Our target is a bacterial GDP-mannose 4,6-dehydratase.

Here is its sequence: MPQKKKIAFITGVTGQDGSYLAEFLLNKNYHVYGLLRRKSKPDLGNAAHLLHHIDLAYGDLSDQSCLNMYISKIKPDEIYNLGAQSHVHESWHQPLATADQTGMGALRIFEAVRNLHPKAKVYQASTSELYGETTITPQDENTSIHPANPYAAAKALAHFDAQIYRRSFGLFISTGILFNHESPRRSPDFVTRKVTLAAATIKLGLKKNIPLGQGGDPIINKDGKLELGSLDAKRDWGFAGDYVKAMWMMLQHDTPDDFVVATGKVHTVKDLARTAFKQVGLNWKDHVVINPKWVRPTETGPLVGDASKIKKTLGWQAETSFEQLISMMVKHDLELLKQQK

And here is the minibinder we start from: DADADRLIELIDSANFEELKKFVKELDKEGKLTADDIEWIWIYVSIVANILRLQGKLTPEQKKYARKTLKALAKAGKRNPDFPYDLSDFLKQ

This is the structural model for those sequences.
């Protein structure tokens, strides 16, 4: 008999994580559907190379009718809710949109699953931002949730609803409390990609077509320098490719649960700059300056995850070192910028 | 722009027969950019797929949606700024 493909439905398919997950699932012989926000001219973003490998559906996480139609008609075996706002900075400017897309959007998916396709296994993307300005380190699945920004508050709603729908309705909903994860597909709005693009730009001596960052500003300033905020800020940074495997593994397990996904290792923004510039043979001190306007009065605490539970339960661990991750991103950015020359 | 507005209108109404004609006209006139090929492909694919999931995609609409995608694949193959080879879709 012909083997029936598993069906996956991914929200946020055009993002970093969605594109890596779609590739991963296609390699596992899944039939993949991606939810794409309605635009006058659609754009697949990081998933453009998948144009003819996945099925697409217009929808918005604010639209219960479309989610109901897709879930009832597609009947996905697995649903990966990765969609909506991922930028903490932008959530301060769009708090209502963030709450609706990220928070209520998850609840709309859980309701659609409960009413229309309760056999589906659901992955809900949580975040280490749930922990806020915690002084407890490392953070695990039992660490207190104290959101310090509108993005984290919306994620907290989604996280608690996932637990409630699991417990009260018996739905298979697992959450991934993912610490920061990066790749060559990371938006330059994030410090990792900003730094690796800047290192490549400076190494190549680009005078035109300078990559743009947040707000549409060039990634390097008029003096040819990379401007950064606090160099002592610390993050647990992993590779998005390793992290999407964790999402899939959670849904292969017999029991839904919450899992921290992290490397368990912390690095500073200074470490990031040093590592990236070293990859291109440059001293970061010659090229980086501090912009005091970007030192924010409210910051999350030192976020480093304890991934012991996912390792013990699922056998997952991060396989890509910090140095390998930054090298991968710098090499990609050099190749990208050389082709644009 | 008037061409983009007409493309959007034809796709939204699922008038794929007229869409195919207009896409070929734009291609012949050299008006299809790499960006145009990509977004038209995506949008046609989305609308056709939604209609299929709703049980509302007619055999004629399916035929002309596929013919439109074939025309875009050929235009993309000739366009040096278009980075994808869409001919693999035509095997499905």
């Amino acid at each position: 008999m012909p083997q029936k493909k598993k069906i996956a439905f991914i929200t946020g398919v055009t993002g970093q994580d969605g594109s890596y997950l779609a590739e991963f699932l296609l390699n596992k012989n899944y039939h993949v559907y991606g939810l794409l926000r309605r635009k006058s001219k659609p754009d697949l973003g990081n998933a453009a190379h998948l144009l003819h490998h996945i099925d697409l559906a217009y929808g918005d996480l604010s639209d219960q009718s479309c989610l109901n139609m897709y879930i009832s008609k597609i009947k996905p075996d697995e649903i990966y809710n990765l969609g909506a706002q991922s930028h903490v900075h932008e959530s301060w400017h769009q708090p209502l949109a963030t709450a609706d897309q990220t928070g209520m959007g998850a609840l709309r998916i859980f309701e659609a699953v409960r009413n229309l396709h309760p056999k589906a296994k659901v992955y809900q993307a949580s975040t280490s931002e749930l922990y806020g300005e915690t002084t407890i380190t490392p953070q695990d699945e039992n660490t207190s949730i104290h959101p310090a920004n509108p993005y984290a508050a919306a994620k907290a709603l989604a996280h608690f609803d996932a637990q409630i729908y699991r417990r009260s309705f018996g739905l298979f909903i697992s959450t991934g409390i993912l610490f920061n994860h990066e790749s060559p597909r990371r938006s330059p709005d994030f410090v990792t990609r900003k730094v690796t693009l800047a290192a490549a730009t400076i190494k190549l001596g680009l005078k035109k077509n300078i990559p743009l960052g947040q707000g549409g500003d060039p990634i390097i300033n008029k003096d040819g320098k990379l401007e950064l905020g606090s160099l002592d800020a610390k993050r647990d940074w992993g590779f998005a490719g390793d992290y999407v495997k964790a999402m899939w593994m959670m849904l292969q397990h017999d029991t839904p649960d919450d899992f921290v996904v992290a490397t368990g290792k912390v690095h500073t923004v200074k470490d990031l700059a040093r590592t990236a510039f070293k990859q291109v043979g440059l001293n970061w001190k010659d090229h980086v300056v501090i912009n005091p306007k970007w030192v924010r009065p409210t910051e999350t605490g030192p976020l480093v995850g304890d991934a012991s539970k996912i390792k013990k339960t699922l056998g997952w661990q991060a396989e890509t070192s910090f140095e390998q991750l930054i090298s991968m991103m710098v090499k990609h950015d050099l190749e990208l910028l050389k082709q644009q020359k | 722009d008037a061409d983009a507005d007409r493309l959007i209108e034809l796709i939204d109404s699922a008038n794929f027969e007229e869409l195919k004609k207009f896409v070929k006209e734009l291609d012949k006139e050299g008006k299809l950019t790499a960006d145009d090929i990509e977004w038209i492909w995506i949008y046609v694919s989305i609308v056709a797929n939604i209609l299929r999931l709703q049980g509302k995609l007619t055999p004629e609409q399916k035929k002309y949606a596929r013919k439109t995608l074939k025309a875009l694949a050929k235009a993309g193959k000739r366009n040096p700024d278009f980075p994808y080879d869409l001919s693999d879709f035509l095997k499905q």

Every structure and outcome we discuss is a computed prediction, not a measurement.

We begin with Y43F/R52M, which ranks lower than the starting design. In the original binder, Y43 lies against the target's P42 and Y58, and R52 hydrogen-bonds to the target's Y33. Both replacements remove polar groups, but the variant cannot be placed reliably, so we cannot tell which loss matters. The starting design remains the running best.

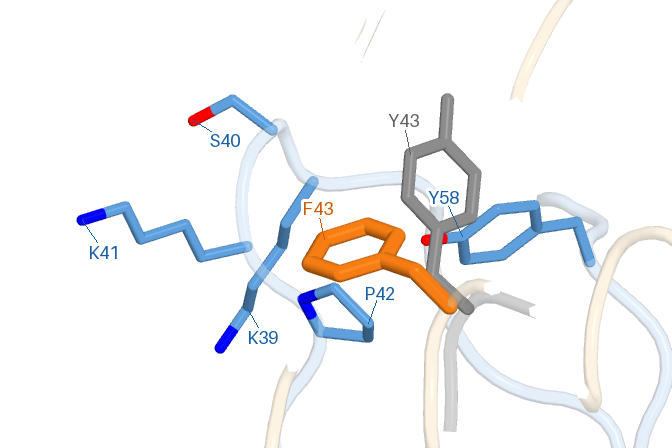
Y43F, overlaid on the earlier pose, with the old side chain gray, the new one orange, and target residues including P42 and Y58 blue. Here and below, any dashes link polar atoms that lie close in one sampled model; the text follows the consensus of the predictions, so the two can differ.

The next step, I50E, ranks far higher. The binder's isoleucine, on helix 3, rests against the target's Y58 and Y70. Glutamate instead hydrogen-bonds to that Y70 and leans on target M69. Elsewhere, binder I42 picks up target D43 and L56, while binder Q54 lets go of M69. A tyrosine offers a hydroxyl as well as a ring, and giving it a partner plausibly helps. We carry I50E forward.

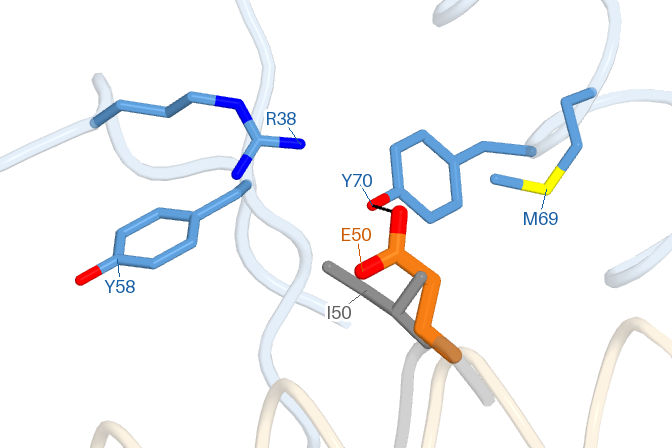
I50E among the target's R38, Y58, M69 and Y70.

L53A/Y84G is strongly disfavored by the calculation. In the running best, L53 nestles among the target's Y70, K73 and I74, and the binder's loop residue Y84 covers target A48 and H49. Alanine and glycine offer little of that surface, and no dependable pose emerges. Lost packing at either site could be responsible.

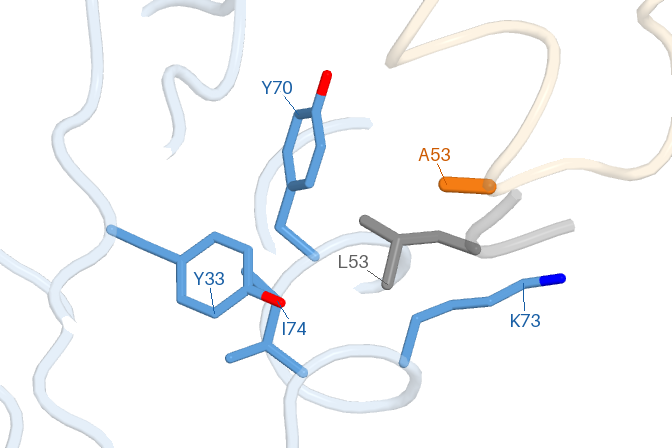
L53A beside the target's Y33, Y70, K73 and I74.

With W39S/D88F, the design ranks far lower. Binder W39 lies along the target's K41 and P42, whereas binder D88 only grazes target H52. Serine cannot supply a broad ring for lysine and proline to rest on, which makes it a suspect, but the variant's placement is uncertain and the replacements are not separated.

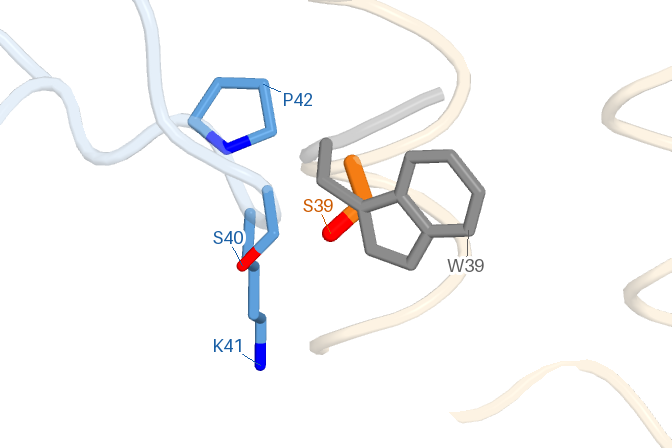
W39S next to the target's S40, K41 and P42.

Now take W41F/N49T, which ranks higher. The smaller ring at binder position 41 keeps tryptophan's contacts with target L51 and H52. At binder position 49, threonine gives up asparagine's hydrogen bond to the backbone of target L56, and binder I42 also leaves L56. In exchange, binder E50 gains a hydrogen bond to the backbone of target Y58, and binder R52 a salt bridge with target D55. Perhaps smaller side chains let helix 3 settle differently. Both replacements join the running best and share the credit.

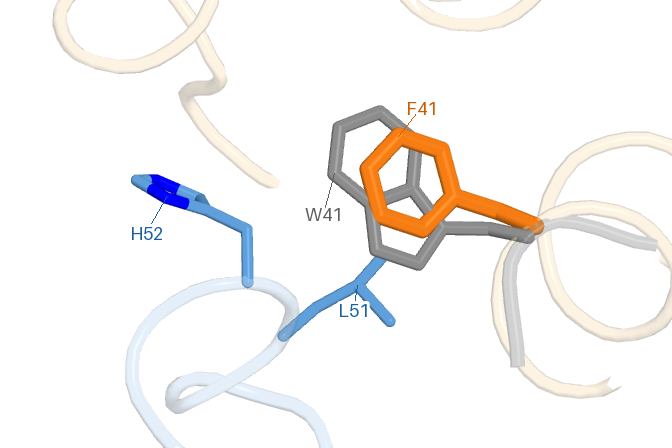
W41F with the target's L51 and H52.

F41H, on its own, ranks far lower. Phenylalanine touches the target's L51 and H52; histidine keeps only L51. Binder E50 also loses its backbone hydrogen bond, although binder I42 regains target L56. Since the rings are broadly similar in size, the likely problem is putting a polar one against leucine.

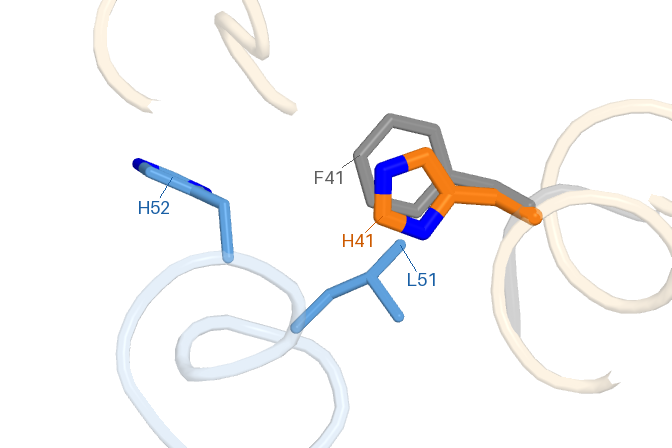
F41H with the target's L51 and H52.

D12E/K62E leaves the ranking about where it is. Neither binder position, on helices 1 and 4, holds on to the target before or after. Notice that binder R52 loses its links to target Y33 and D55 at no evident cost. We keep the running best.

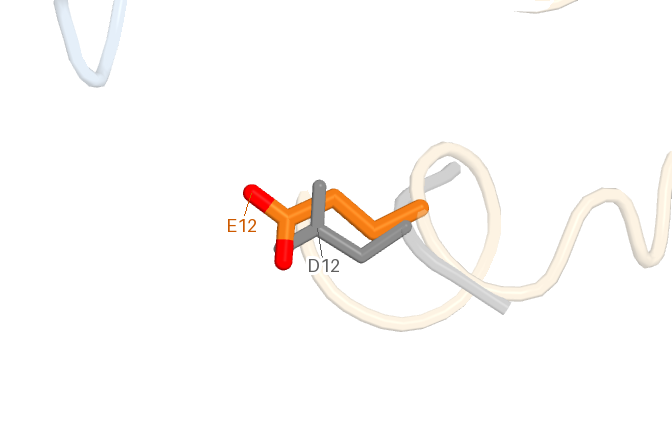
D12E, with no target residue near enough to draw.

The calculation strongly disfavors E50M/L86N. Methionine cannot reproduce glutamate's hydrogen bonds to target Y58 and Y70, and merely brushes the latter. In the binder's loop, L86 sits against target L51 and H52, while asparagine finds no lasting contact. Binder W39 and Y43 also slip off target P42. Separate patches suffer together, so we cannot divide the blame.

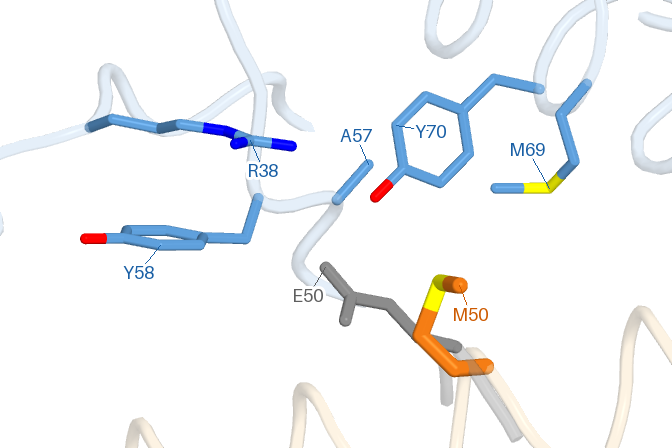
E50M near the target's R38, A57, Y58, M69 and Y70.

Y43E/E50F comes out roughly level with the running best. At binder position 43, glutamate gives up target P42 but stays against target Y58 and hydrogen-bonds to it. At position 50, phenylalanine trades the hydrogen bonds for packing against target M69. Among other shifts, the target's K41 loses binder W39 and gains a salt bridge with binder D35. Gains may be offsetting losses, so glutamate at 50 is not the only workable arrangement. The pair is not retained.

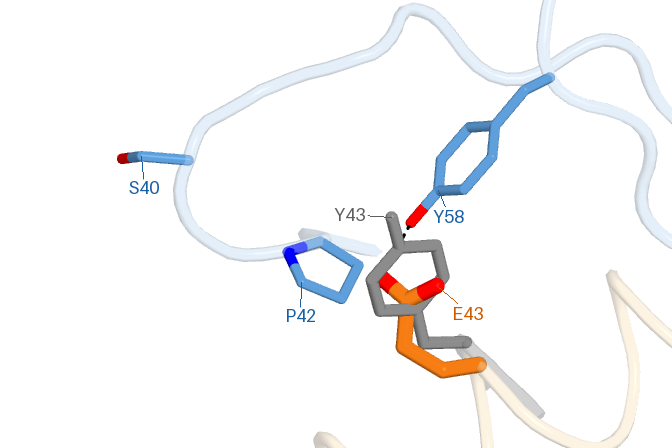
Y43E beside the target's S40, P42 and Y58.

Next comes A2E/E25K, with essentially no change in rank. These replacements alter charges on binder helices 1 and 2, where neither the old nor the new side chains engage the target. We leave them behind.

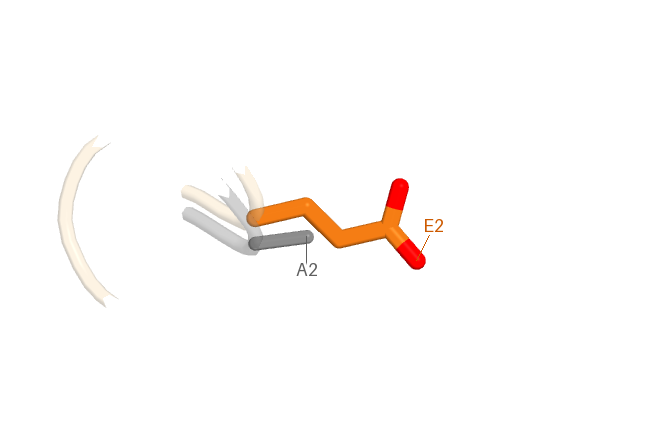
A2E, with no target residue within drawing distance.

L53S ranks far lower. The binder's leucine fits against target Y70, K73 and I74, and with serine there is no convincing pose. Because this replacement comes alone, we can assign the loss to position 53. That patch appears to need a sizeable nonpolar side chain, which also fits the earlier step containing alanine.

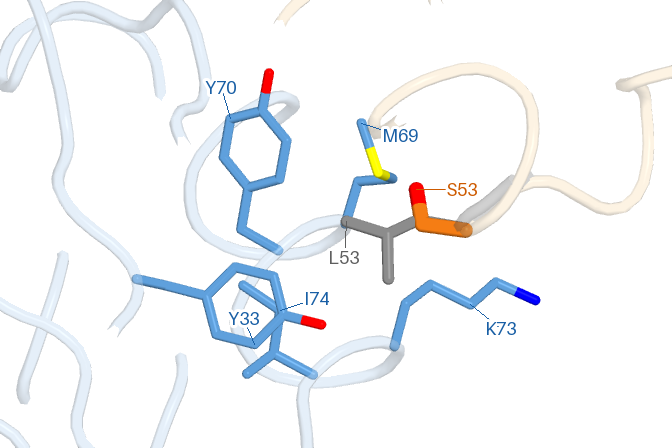
L53S, overlaid on the earlier pose, with the target's Y33, M69, Y70, K73 and I74.

R52Y/F82M is heavily disfavored. Binder R52 reaches target Y33 and D55, while the binder's loop residue F82 just skims target L51. The variant has no trustworthy placement. We have seen the arginine's contacts vanish without penalty, so their loss is an incomplete explanation; tyrosine's bulk or a disturbed loop might contribute.

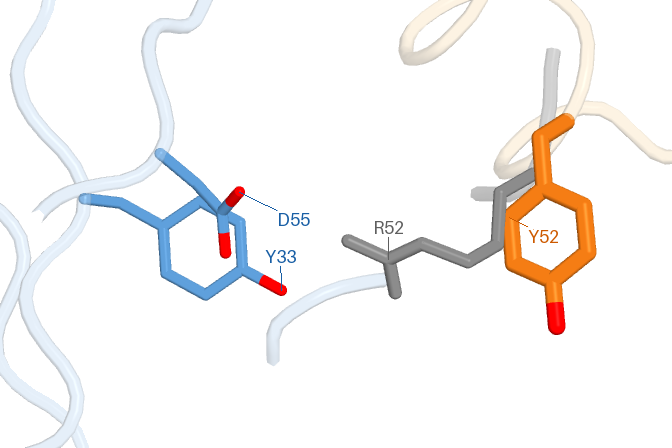
R52Y facing the target's Y33 and D55.

For K62E/F89Y, the rank is lower. Binder F89, on helix 5, rests on target H52, and tyrosine fails to hold that contact. Binder position 62 stays clear of the target, and R52 again loses its partners. As K62E was tolerated alongside D12E, suspicion falls on the added hydroxyl at 89.

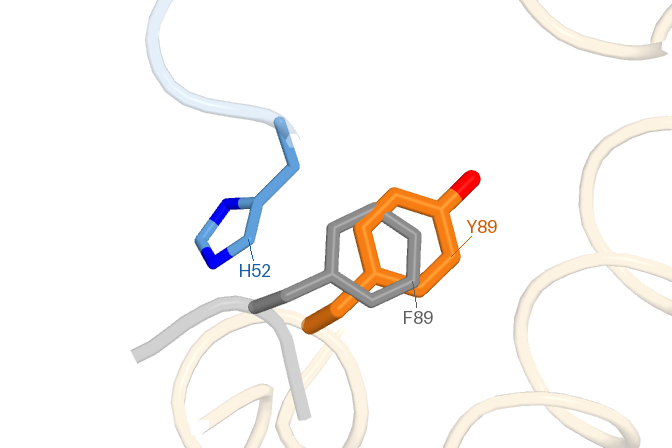
F89Y near the target's H52.

R52N/F89L ranks below the running best. Asparagine, shorter than arginine and uncharged, no longer reaches target Y33 or D55, while leucine still touches target H52. The cost could come from losing arginine or from exchanging a flat ring for a branched chain; the contacts do not settle it.

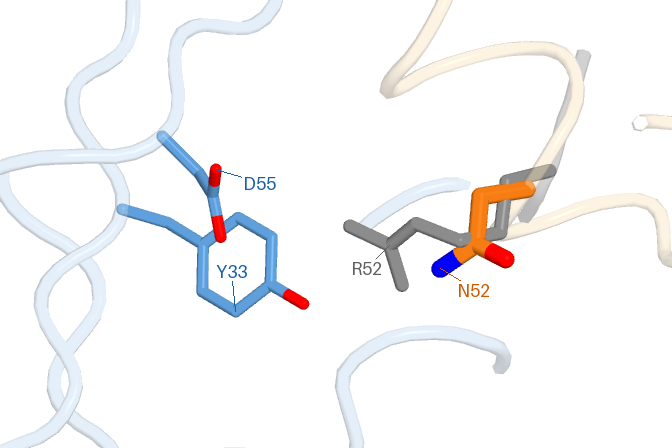
R52N with the target's Y33 and D55.

The step to Q54W/L86E sends the design far down the ranking. In the running best, Q54 touches target M69, and L86 covers target L51 and H52. The variant yields no reliable pose. Tryptophan may crowd its site, or glutamate may be a poor neighbor for the target's leucine.

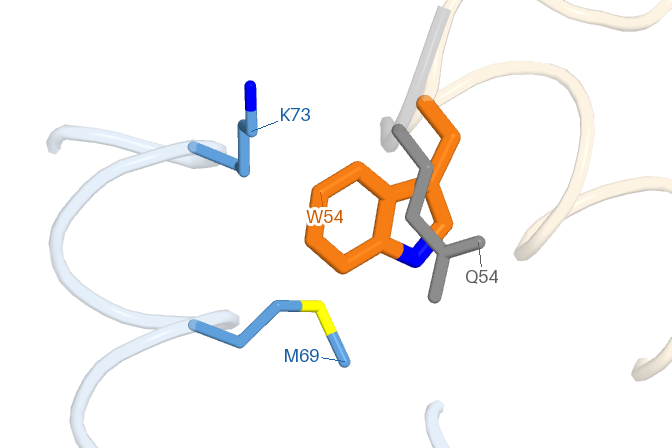
Q54W beside the target's M69 and K73.

K62E alone ranks about the same and is not kept. Neither lysine nor glutamate makes a lasting target contact, yet binder R52 once more parts from target Y33 and D55, for no obvious reason. This supports F89Y as the source of the earlier drop, and suggests that those arginine contacts are dispensable.

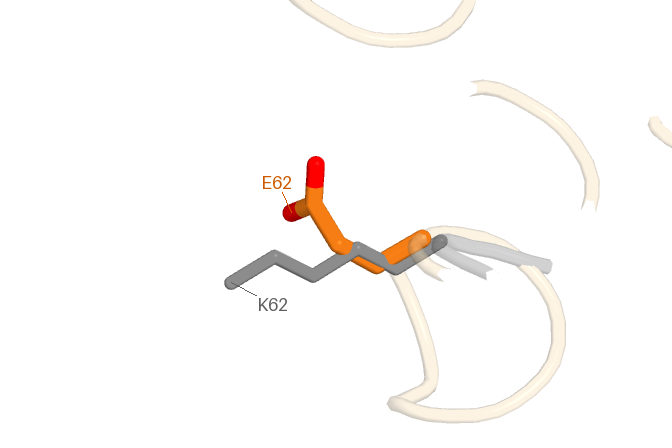
K62E, with no target residue close enough to show.

The best design overall therefore carries W41F/N49T/I50E. It ranks far higher than the start, and its interface is predicted with confidence.

Here is its sequence: DADADRLIELIDSANFEELKKFVKELDKEGKLTADDIEWIFIYVSIVATELRLQGKLTPEQKKYARKTLKALAKAGKRNPDFPYDLSDFLKQ

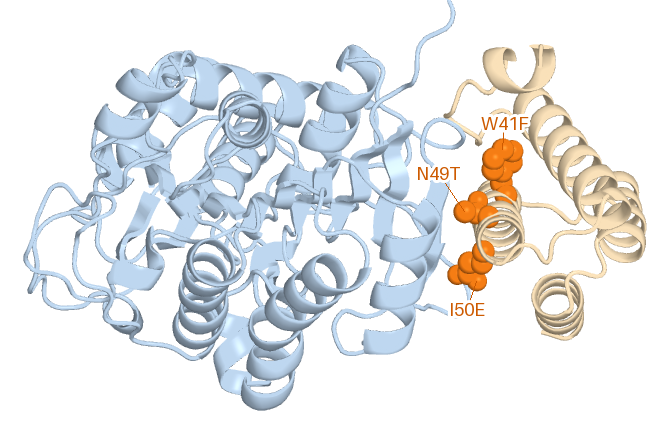
The whole final complex, with the target pale blue, the binder pale orange, and the side chains of W41F/N49T/I50E as orange spheres.

So what does this target want? The predictions favor a largely nonpolar face on binder helix 3. Its W39, I42, Y43 and I46 gather around target P42, though none is tested alone. The clearest preferences are for a nonpolar ring at binder position 41, against target L51 and H52, and leucine at 53, against target Y70, K73 and I74. At binder position 50, they favor glutamate, hydrogen-bonded to target Y70 and the Y58 backbone, although phenylalanine does about as well when paired with Y43E.

Around that core, the favored binder keeps T49, R52 and Q54, with Y84, L86 and F89 covering the target loop from A48 to H52. Every variant replacing R52 ranks lower, but always with another replacement present. What the predictions disfavor is serine at binder position 53, histidine at 41, probably tyrosine at 89, and, on the weaker evidence of paired replacements, small or polar residues in place of W39, Y84 or L86. The charge changes tried away from the interface bring no predicted gain.